# Design review of a minibinder against 6,7-dimethyl-8-ribityllumazine synthase 1

The binder covered a largely nonpolar surface of 6,7-dimethyl-8-ribityllumazine synthase 1, formed by two helices and a neighbouring loop and strand, with charged side chains along one edge.

Target sequence: MAKIKPVHILIVEARFYDDMADAMLDGAKHALDAAGATYDIVTVPGALEIPAAIAMALDGADEGGAEYDGFVALGMVIRGETYHFDIVANESARALMDLAVSESLALGNGILTVENDEQAWARARRTEGDKGGFAARAALTMIELKQRLGAEK

Starting binder sequence: SSFFDFDPEGMSKEQLAFRLAMLYQFYGDDDALDEALDTLEANVDDPDFIAAFRDVMEEFKALRR

Backbone model:
């Protein structure tokens, strides 16, 4: 299949851990830049706020605001001593999946749930797991899927 | 109930393919690609459509390393 026109992405990032968020965002930007995509960035406090931010962006587009071909969700959830980890991890993933399916969003999920800082860094660094880059490339792949599925009847 | 439970009846082939791709991205493992393809083939009689879906899903598999 031929390369489709450049696309515009909304990156929604949670900055609960600023330094890891920097690493995740670096990976996502690098992947989008390599693909020739353009993007806007919205920052929210935590992973639970990401689905709502995407929903607000969709409402904005319906009212004449910026339109996006795809979405990249970036976040880091590290297990602690309380049950808040399970709530954040499970509810953010469920809300993202539900929104992506119900609205047919080309979404790359970069909300990571890990057990400790070592696992977080191993996934966040672009020179290691590069999960920010993965999320960006996943969004681009979902955009391609939508375009190819709509090209033939 | 889970948002991942769904009845494919009434879904267009595009809606089904999109949902299968999202489920693969979120929850996929070694066998999930084959399961997604089998599910699409069971519900869609359009070889070119299935081939396009397969191409994209192979790209996804490559991204997961």
């Amino acid at each position: 299949m031929a390369k489709i026109k450049p696309v515009h992405i909304l990156i929604v990032e949670a900055r609960f851990y600023d330094d890891m968020a920097d690493a995740m965002l670096d990976g996502a930007k690098h992947a989008l830049d390599a693909a020739g995509a353009t993007y806007d960035i919205v920052t929210v406090p935590g992973a639970l706020e990401i689905p709502a931010a995407i929903a607000m962006a969709l409402d904005g587009a319906d009212e004449g605001g910026a339109e996006y071909d795809g979405f990249v969700a970036l976040g880091m959830v590290i297990r602690g001593e309380t049950y808040h980890f399970d709530i954040v991890a499970n509810e953010s993933a469920r809300a993202l999946m539900d929104l992506a399916v119900s609205e047919s969003l080309a979404l790359g999920n970069g909300i990571l749930t890990v057990e400790n800082d070592e696992q977080a860094w191993a996934r966040a660094r672009r020179t290691e797991g590069d999960k920010g880059g993965f999320a960006a490339r996943a969004a681009l792949t979902m955009i391609e899927l939508k375009q190819r599925l709509g090209a033939e009847k | 109930s889970s948002f991942f439970d769904f009845d494919p009846e009434g879904m267009s082939k595009e809606q089904l393919a999109f949902r299968l791709a999202m489920l693969y991205q979120f929850y996929g493992d070694d066998d999930a690609l084959d399961e997604a393809l089998d599910t699409l083939e069971a519900n869609v009689d359009d070889p070119d459509f299935i081939a396009a879906f397969r191409d994209v899903m192979e790209e996804f598999k490559a991204l997961r390393r």

Nothing here was measured: the structures were predicted, and every statement about binding was inferred from them.

Helix 1 of the 65-residue binder lay across target M97, V101, M142 and the L107–N109 strand, while helix 3 followed the target helix from F134 to L149. Below, positions up to 65 belong to the binder and higher ones to the target. Each step was made on, and compared with, the best design so far, called the reference.

Step 1. R19Y/L63I replaced an arginine resting on target V101 and a leucine against F134 and R137. Predicted binding was stronger, and this design became the reference. Both new side chains kept the old contacts, with Y19 adding M97 and I63 adding A138. Broader nonpolar coverage probably helped, although neither replacement was tested alone.

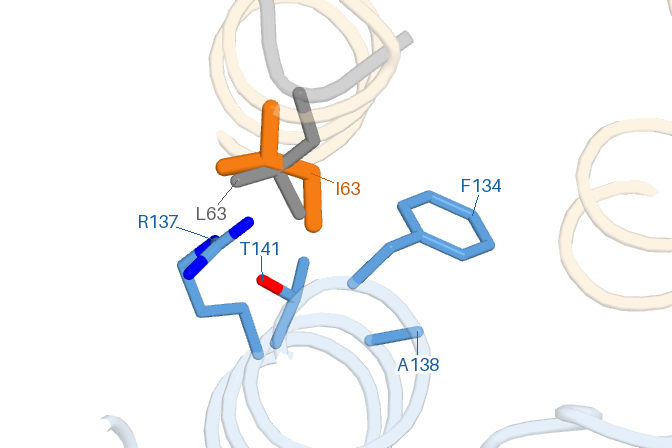
L63I beside target F134, R137 and A138, with the old side chain gray, the new one orange and target residues blue. Only one of the repeated predictions is pictured each time, with dashes for its possible hydrogen bonds; the description keeps to bonds found in a majority of the models.

Step 2. F18S/Q25D/A52I changed a ring packed against S104, L105 and M142, a glutamine hydrogen-bonded to the backbone of L107 and N109, and an alanine grazing R148. Predicted affinity was far lower. S18 made only faint contact and D25 kept only the N109 bond, though I52 reached R148, L149 and E152. Serine offers little bulk, and aspartate lacks glutamine's reach and hydrogen-bond donor, so either could have contributed.

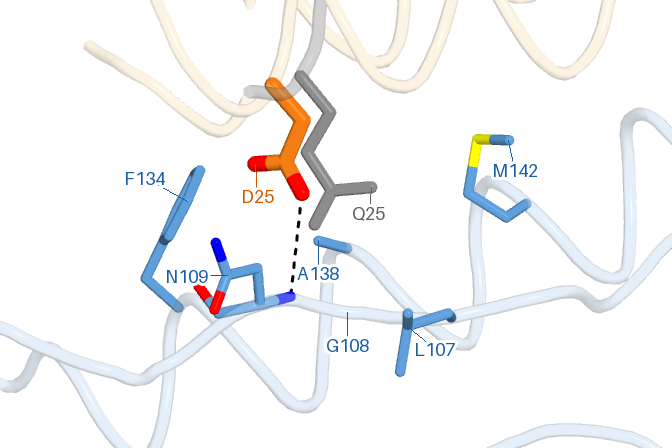
Q25D beside target L107, G108 and N109.

Step 3. Y19N/F60R exchanged the tyrosine on M97 and V101 and the phenylalanine on A138, T141 and M142. The result was a large predicted loss. The binder could not be placed reliably, leaving no contacts to interpret. Putting a charge into the mostly nonpolar site of F60 was a plausible cause.

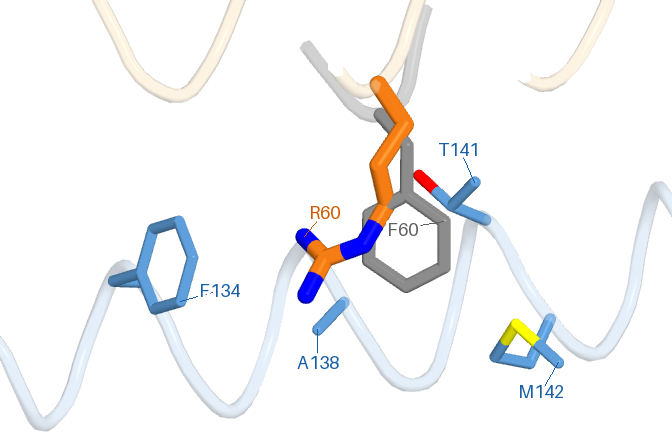
F60R with target A138, T141 and M142.

Step 4. A17V/F60D altered the same phenylalanine, along with an alanine lightly touching L145 and L149. This design was expected to be a much weaker binder. Its position on the target was again uncertain. Both charges had now fared badly at position 60, suggesting a need for nonpolar bulk.

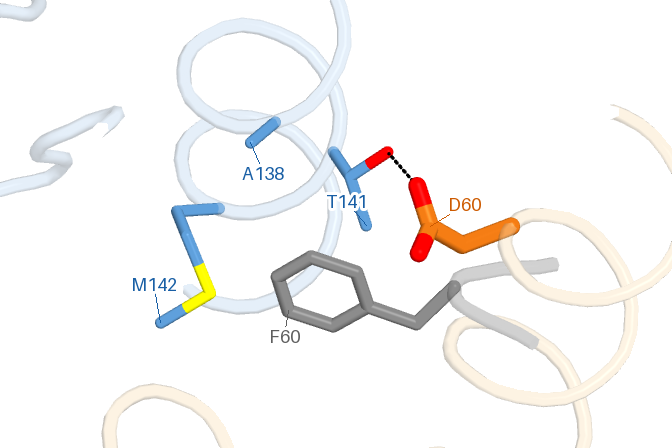
F60D with target A138, T141 and M142.

Step 5. F26Q/I63M replaced a ring lying on A93, L96, M97 and N109 and the isoleucine on F134, R137 and A138. Predicted binding was weaker. Q26 traded the ring's packing for a hydrogen bond to N109, while M63 kept the same partners. Either the lost packing or methionine's greater flexibility may have been responsible.

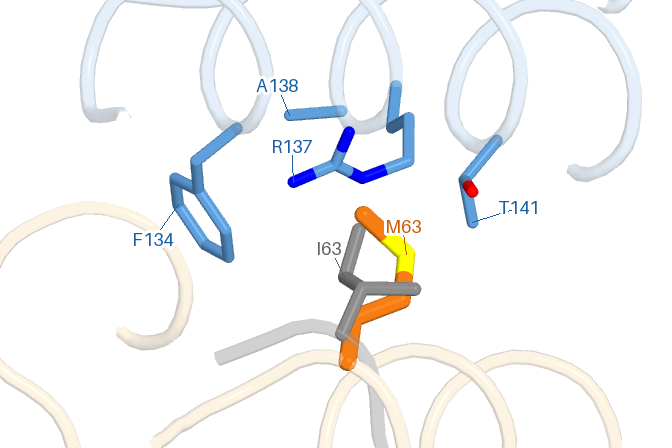
I63M near target F134, R137 and A138.

Step 6. In Y19N/I63A, smaller residues took the places of the tyrosine on M97 and V101 and the isoleucine on F134, R137 and A138. Predicted affinity was lower. N19 retained only V101 and A63 only F134, so reduced nonpolar coverage was the likely cost.

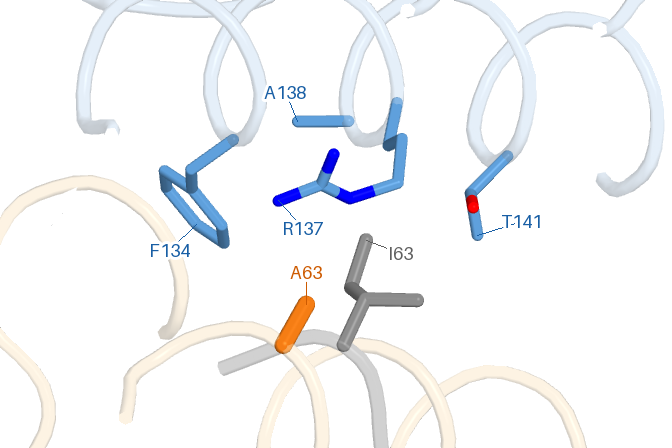
I63A near target F134, R137 and A138.

Step 7. Y19F/F60N removed the hydroxyl from the ring over M97 and V101 and put an amide in place of the ring on A138, T141 and M142. Predicted binding was far weaker. F19 preserved its contacts, whereas N60 touched only T141, and I63 lost A138. This pointed to position 60, where even a neutral polar residue seemed a poor substitute.

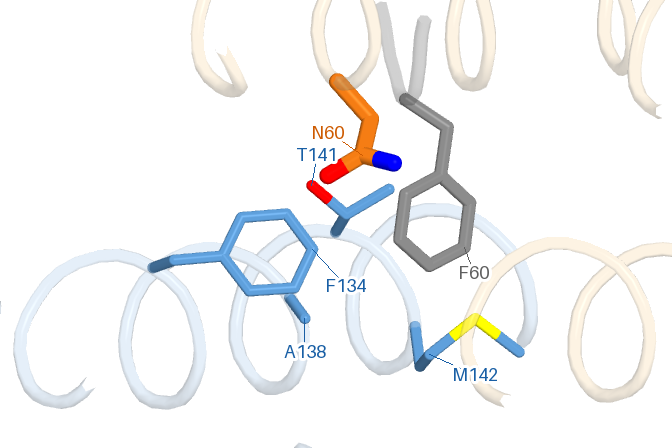
F60N with target A138, T141 and M142.

Step 8. F18I/D55E changed the phenylalanine on S104, L105 and M142 and the aspartate paired with R148. A predicted gain made this the new reference. I18 packed against A100, V101 and S104, E55 kept the salt bridge, and binder A52 settled against R148. A better fit for the branched side chain or glutamate's longer reach could have accounted for it.

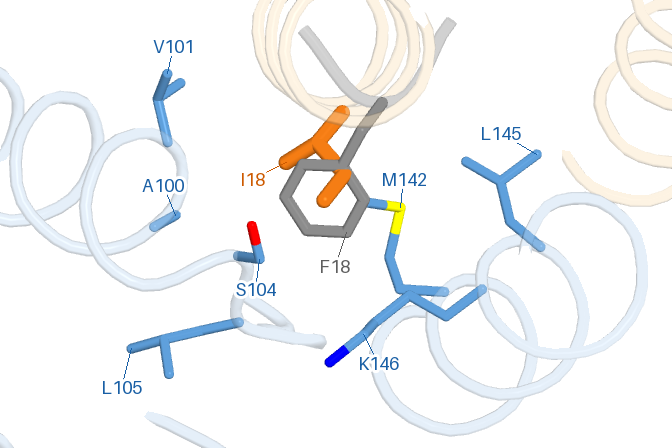
F18I among target A100, V101, S104, L105 and M142.

Step 9. E14F/A17E/E59R involved a glutamate with no steady partner, the alanine brushing L145 and L149, and a glutamate close to the like-charged E144. Predicted affinity fell sharply. No dependable bound arrangement emerged, so contacts could not explain the result, though a carboxylate at position 17 may have been poorly suited to the two leucines.

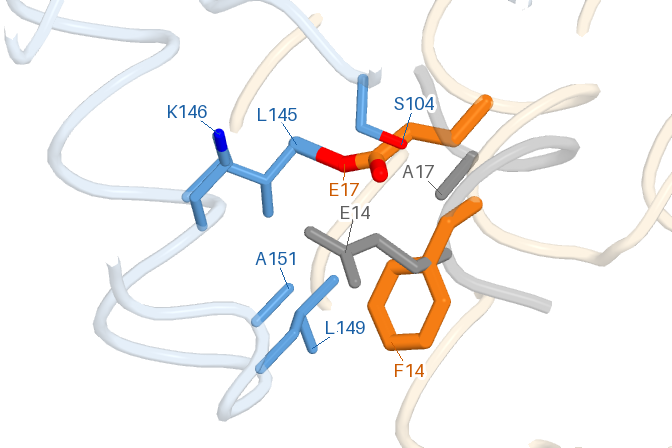
E14F and A17E near target L145, K146 and L149.

Step 10. F53L/R64I replaced a ring on L145 and an arginine just reaching F134. The design was expected to be a weaker binder. I64 packed on F134, but L53 had no stable target contact, and binder Q25, A52 and V56 each lost some packing. The added contact apparently did not make up for these losses.

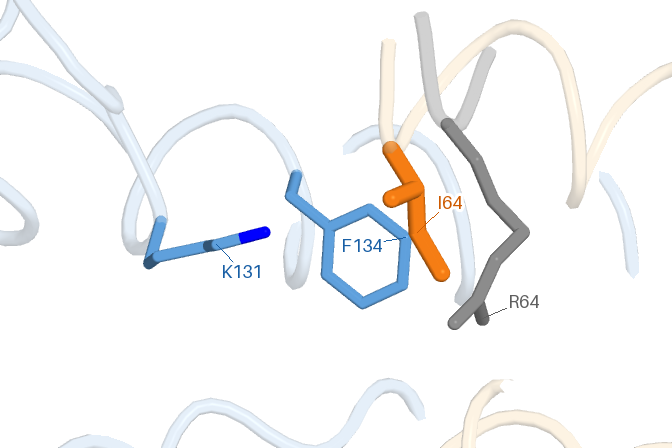
R64I beside target K131 and F134.

Step 11. Y19E/L23I changed two residues covering M97, the first also touching V101. Predicted binding was weaker. I23 stayed on M97, while E19 held only V101. As with asparagine in step 6, removing the ring at position 19 probably left M97 less well covered.

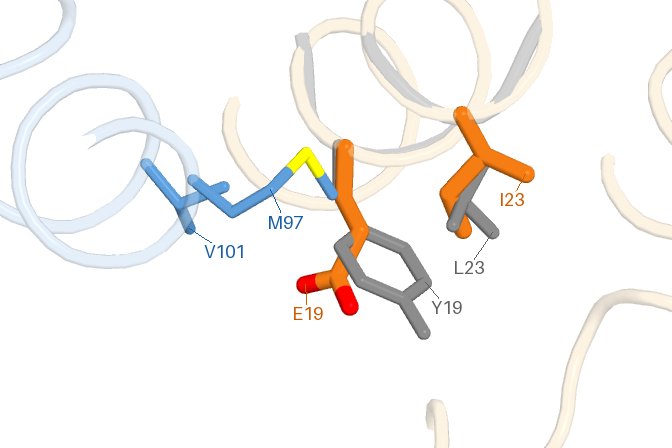
Y19E and L23I over target M97 and V101.

Step 12. Y19A/M22R/L23V revisited those two positions and also changed the methionine nestled among M97, A100, L107 and M142. A large predicted loss followed, with no reliable placement of the binder. Arginine would be costly to bury in that nonpolar hollow, although the smaller residues at 19 and 23 could have shared the blame.

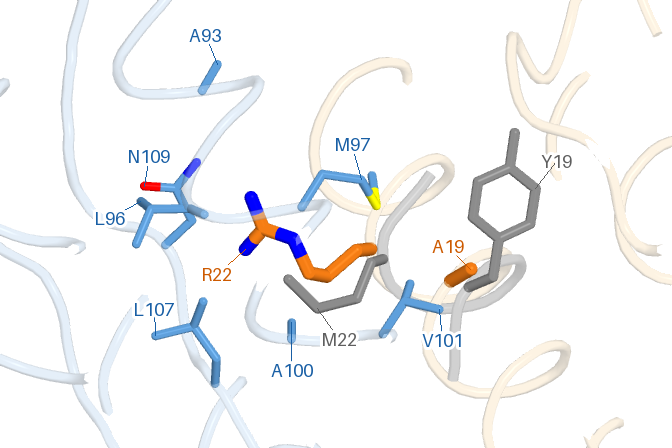
M22R and Y19A with target M97, A100, V101 and L107.

Step 13. Y24F/F26Q altered a tyrosine without steady target contact and the ring on A93, M97 and N109. Predicted affinity was essentially unchanged, and the reference was kept. F24 found no steady partner either, and Q26 only skimmed N109. The ring at 26 thus seemed dispensable here. That cast suspicion on I63M in step 5, though the reference had changed since then.

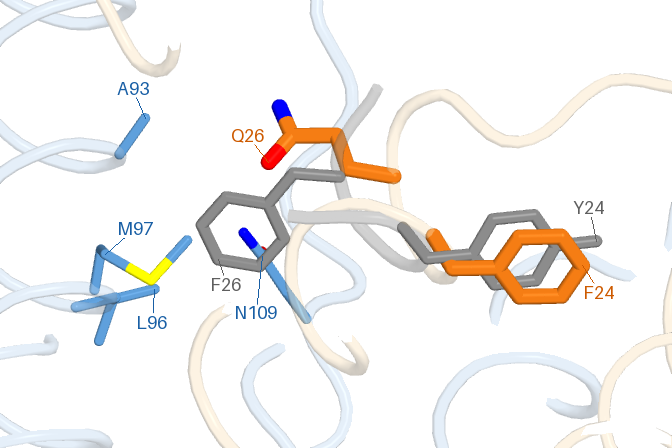
F26Q and Y24F with target A93, M97 and N109.

Step 14. V56I/I63V enlarged the valine on E144, L145 and R148 and shortened the isoleucine then touching R137 and A138. Predicted binding was weaker. I56 had the same partners, while V63 touched F134 and R137 but not A138. The loss of A138 may have mattered, but the contacts offered no clear explanation.

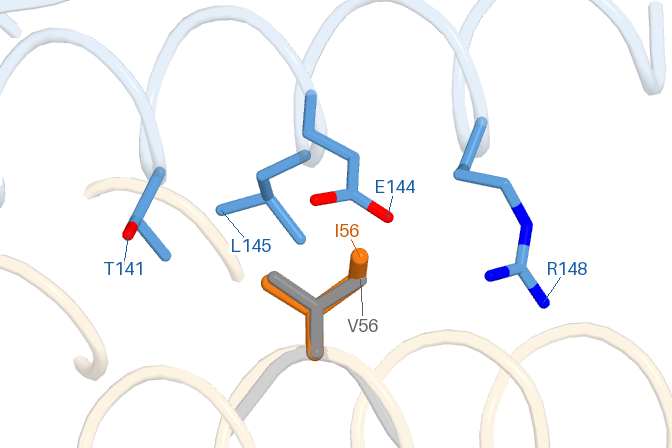
V56I beside target E144, L145 and R148.

Step 15. F6V/A52I/E59K replaced a loop phenylalanine on M97, D98 and V101, the alanine on R148, and the glutamate near E144. Predicted affinity was higher, and all three replacements passed into the reference. V6 lost steady contact, I52 spanned R148 and L149, and K59 formed a salt bridge with E144 despite lying near R148. Turning repulsion into attraction and adding packing were both plausible contributors. The result also suggested that A52I had not driven the loss in step 2.

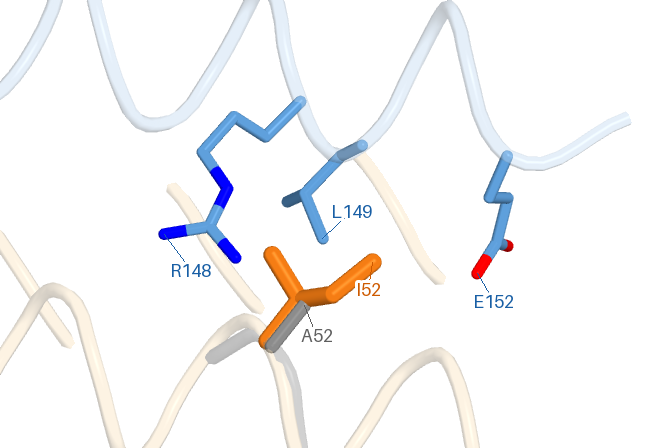
A52I beside target R148, L149 and E152.

Step 16. M22L/F26Q/F49D changed the methionine among M97, A100, L107 and M142, the ring on A93, M97 and N109, and another ring on L149. The outcome was a predicted loss. L22 no longer reached A100 or M142, Q26 made only light contact, and D49 set a charge against L149. Since F26Q had been tolerated in step 13, positions 22 and 49 were the likelier causes.

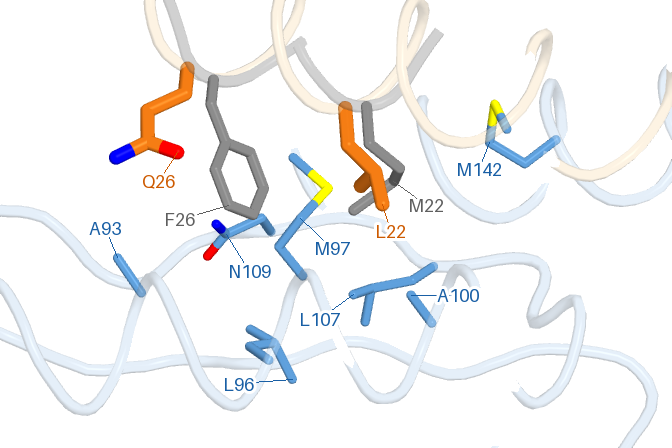
M22L and F26Q with target A93, M97, A100, L107 and M142.

Step 17. A17W/I18N replaced the alanine at the edge of L145 and L149 and the isoleucine on A100, S104 and M142. This variant was expected to bind more weakly. W17 packed on L145, K146 and L149, and N18 hydrogen-bonded to the L105 backbone, but binder Q15 lost its bond to the V101 backbone. The new contacts probably did not repay the lost isoleucine packing, or the bulky tryptophan may have shifted the helix.

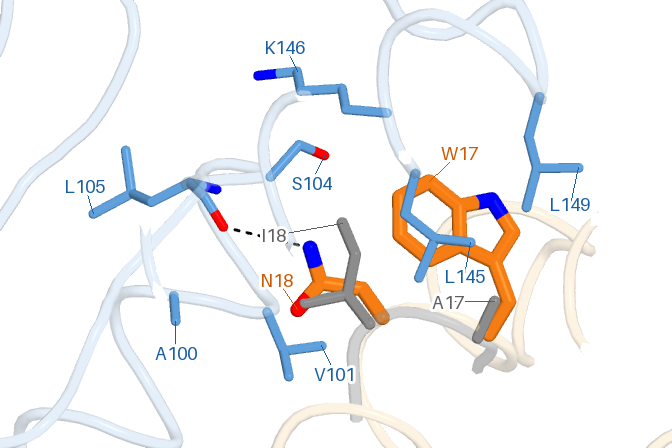
I18N and A17W with target A100, S104, L105, L145 and L149.

The best design was the reference from step 15, carrying F6V/F18I/R19Y/A52I/D55E/E59K/L63I. Its predicted binding was far stronger than that of the starting design, and its interface was modelled with confidence.

Final binder sequence: SSFFDVDPEGMSKEQLAIYLAMLYQFYGDDDALDEALDTLEANVDDPDFIAIFREVMEKFKAIRR

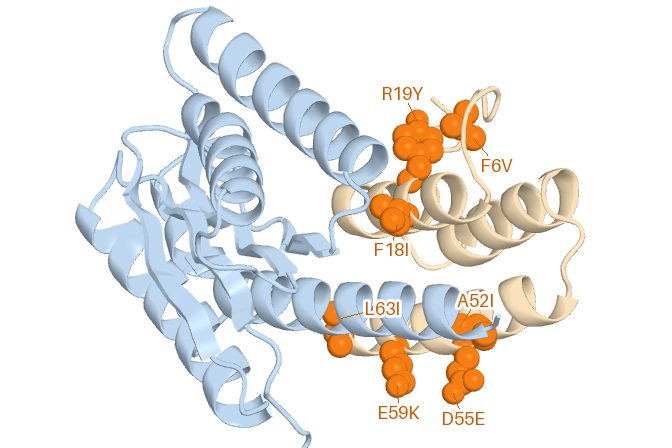
The whole final complex, with the target pale blue, the binder pale orange and side chains that differ from the start as orange spheres.

On binder helix 1, the predictions favored nonpolar coverage of target M97, A100, V101 and M142: isoleucine at 18, an aromatic ring at 19 and methionine at 22, with Q25 hydrogen-bonding to the strand backbone. The ring at 26 appeared less important. On helix 3, they favored phenylalanine at 60 against A138, T141 and M142, isoleucine at 63, and nonpolar residues at 49, 52, 53 and 56 along L145 and L149. Charges fitted best at the edge, with E55 facing R148 and K59 facing E144.

Because replacements always came in groups, these preferences remained inferences. The predictions argued most consistently against polar or charged residues at 60. They also disfavored designs with polar residues at 18 or 19, a smaller side chain at 63, or a charge at 17, 22, 25 or 49.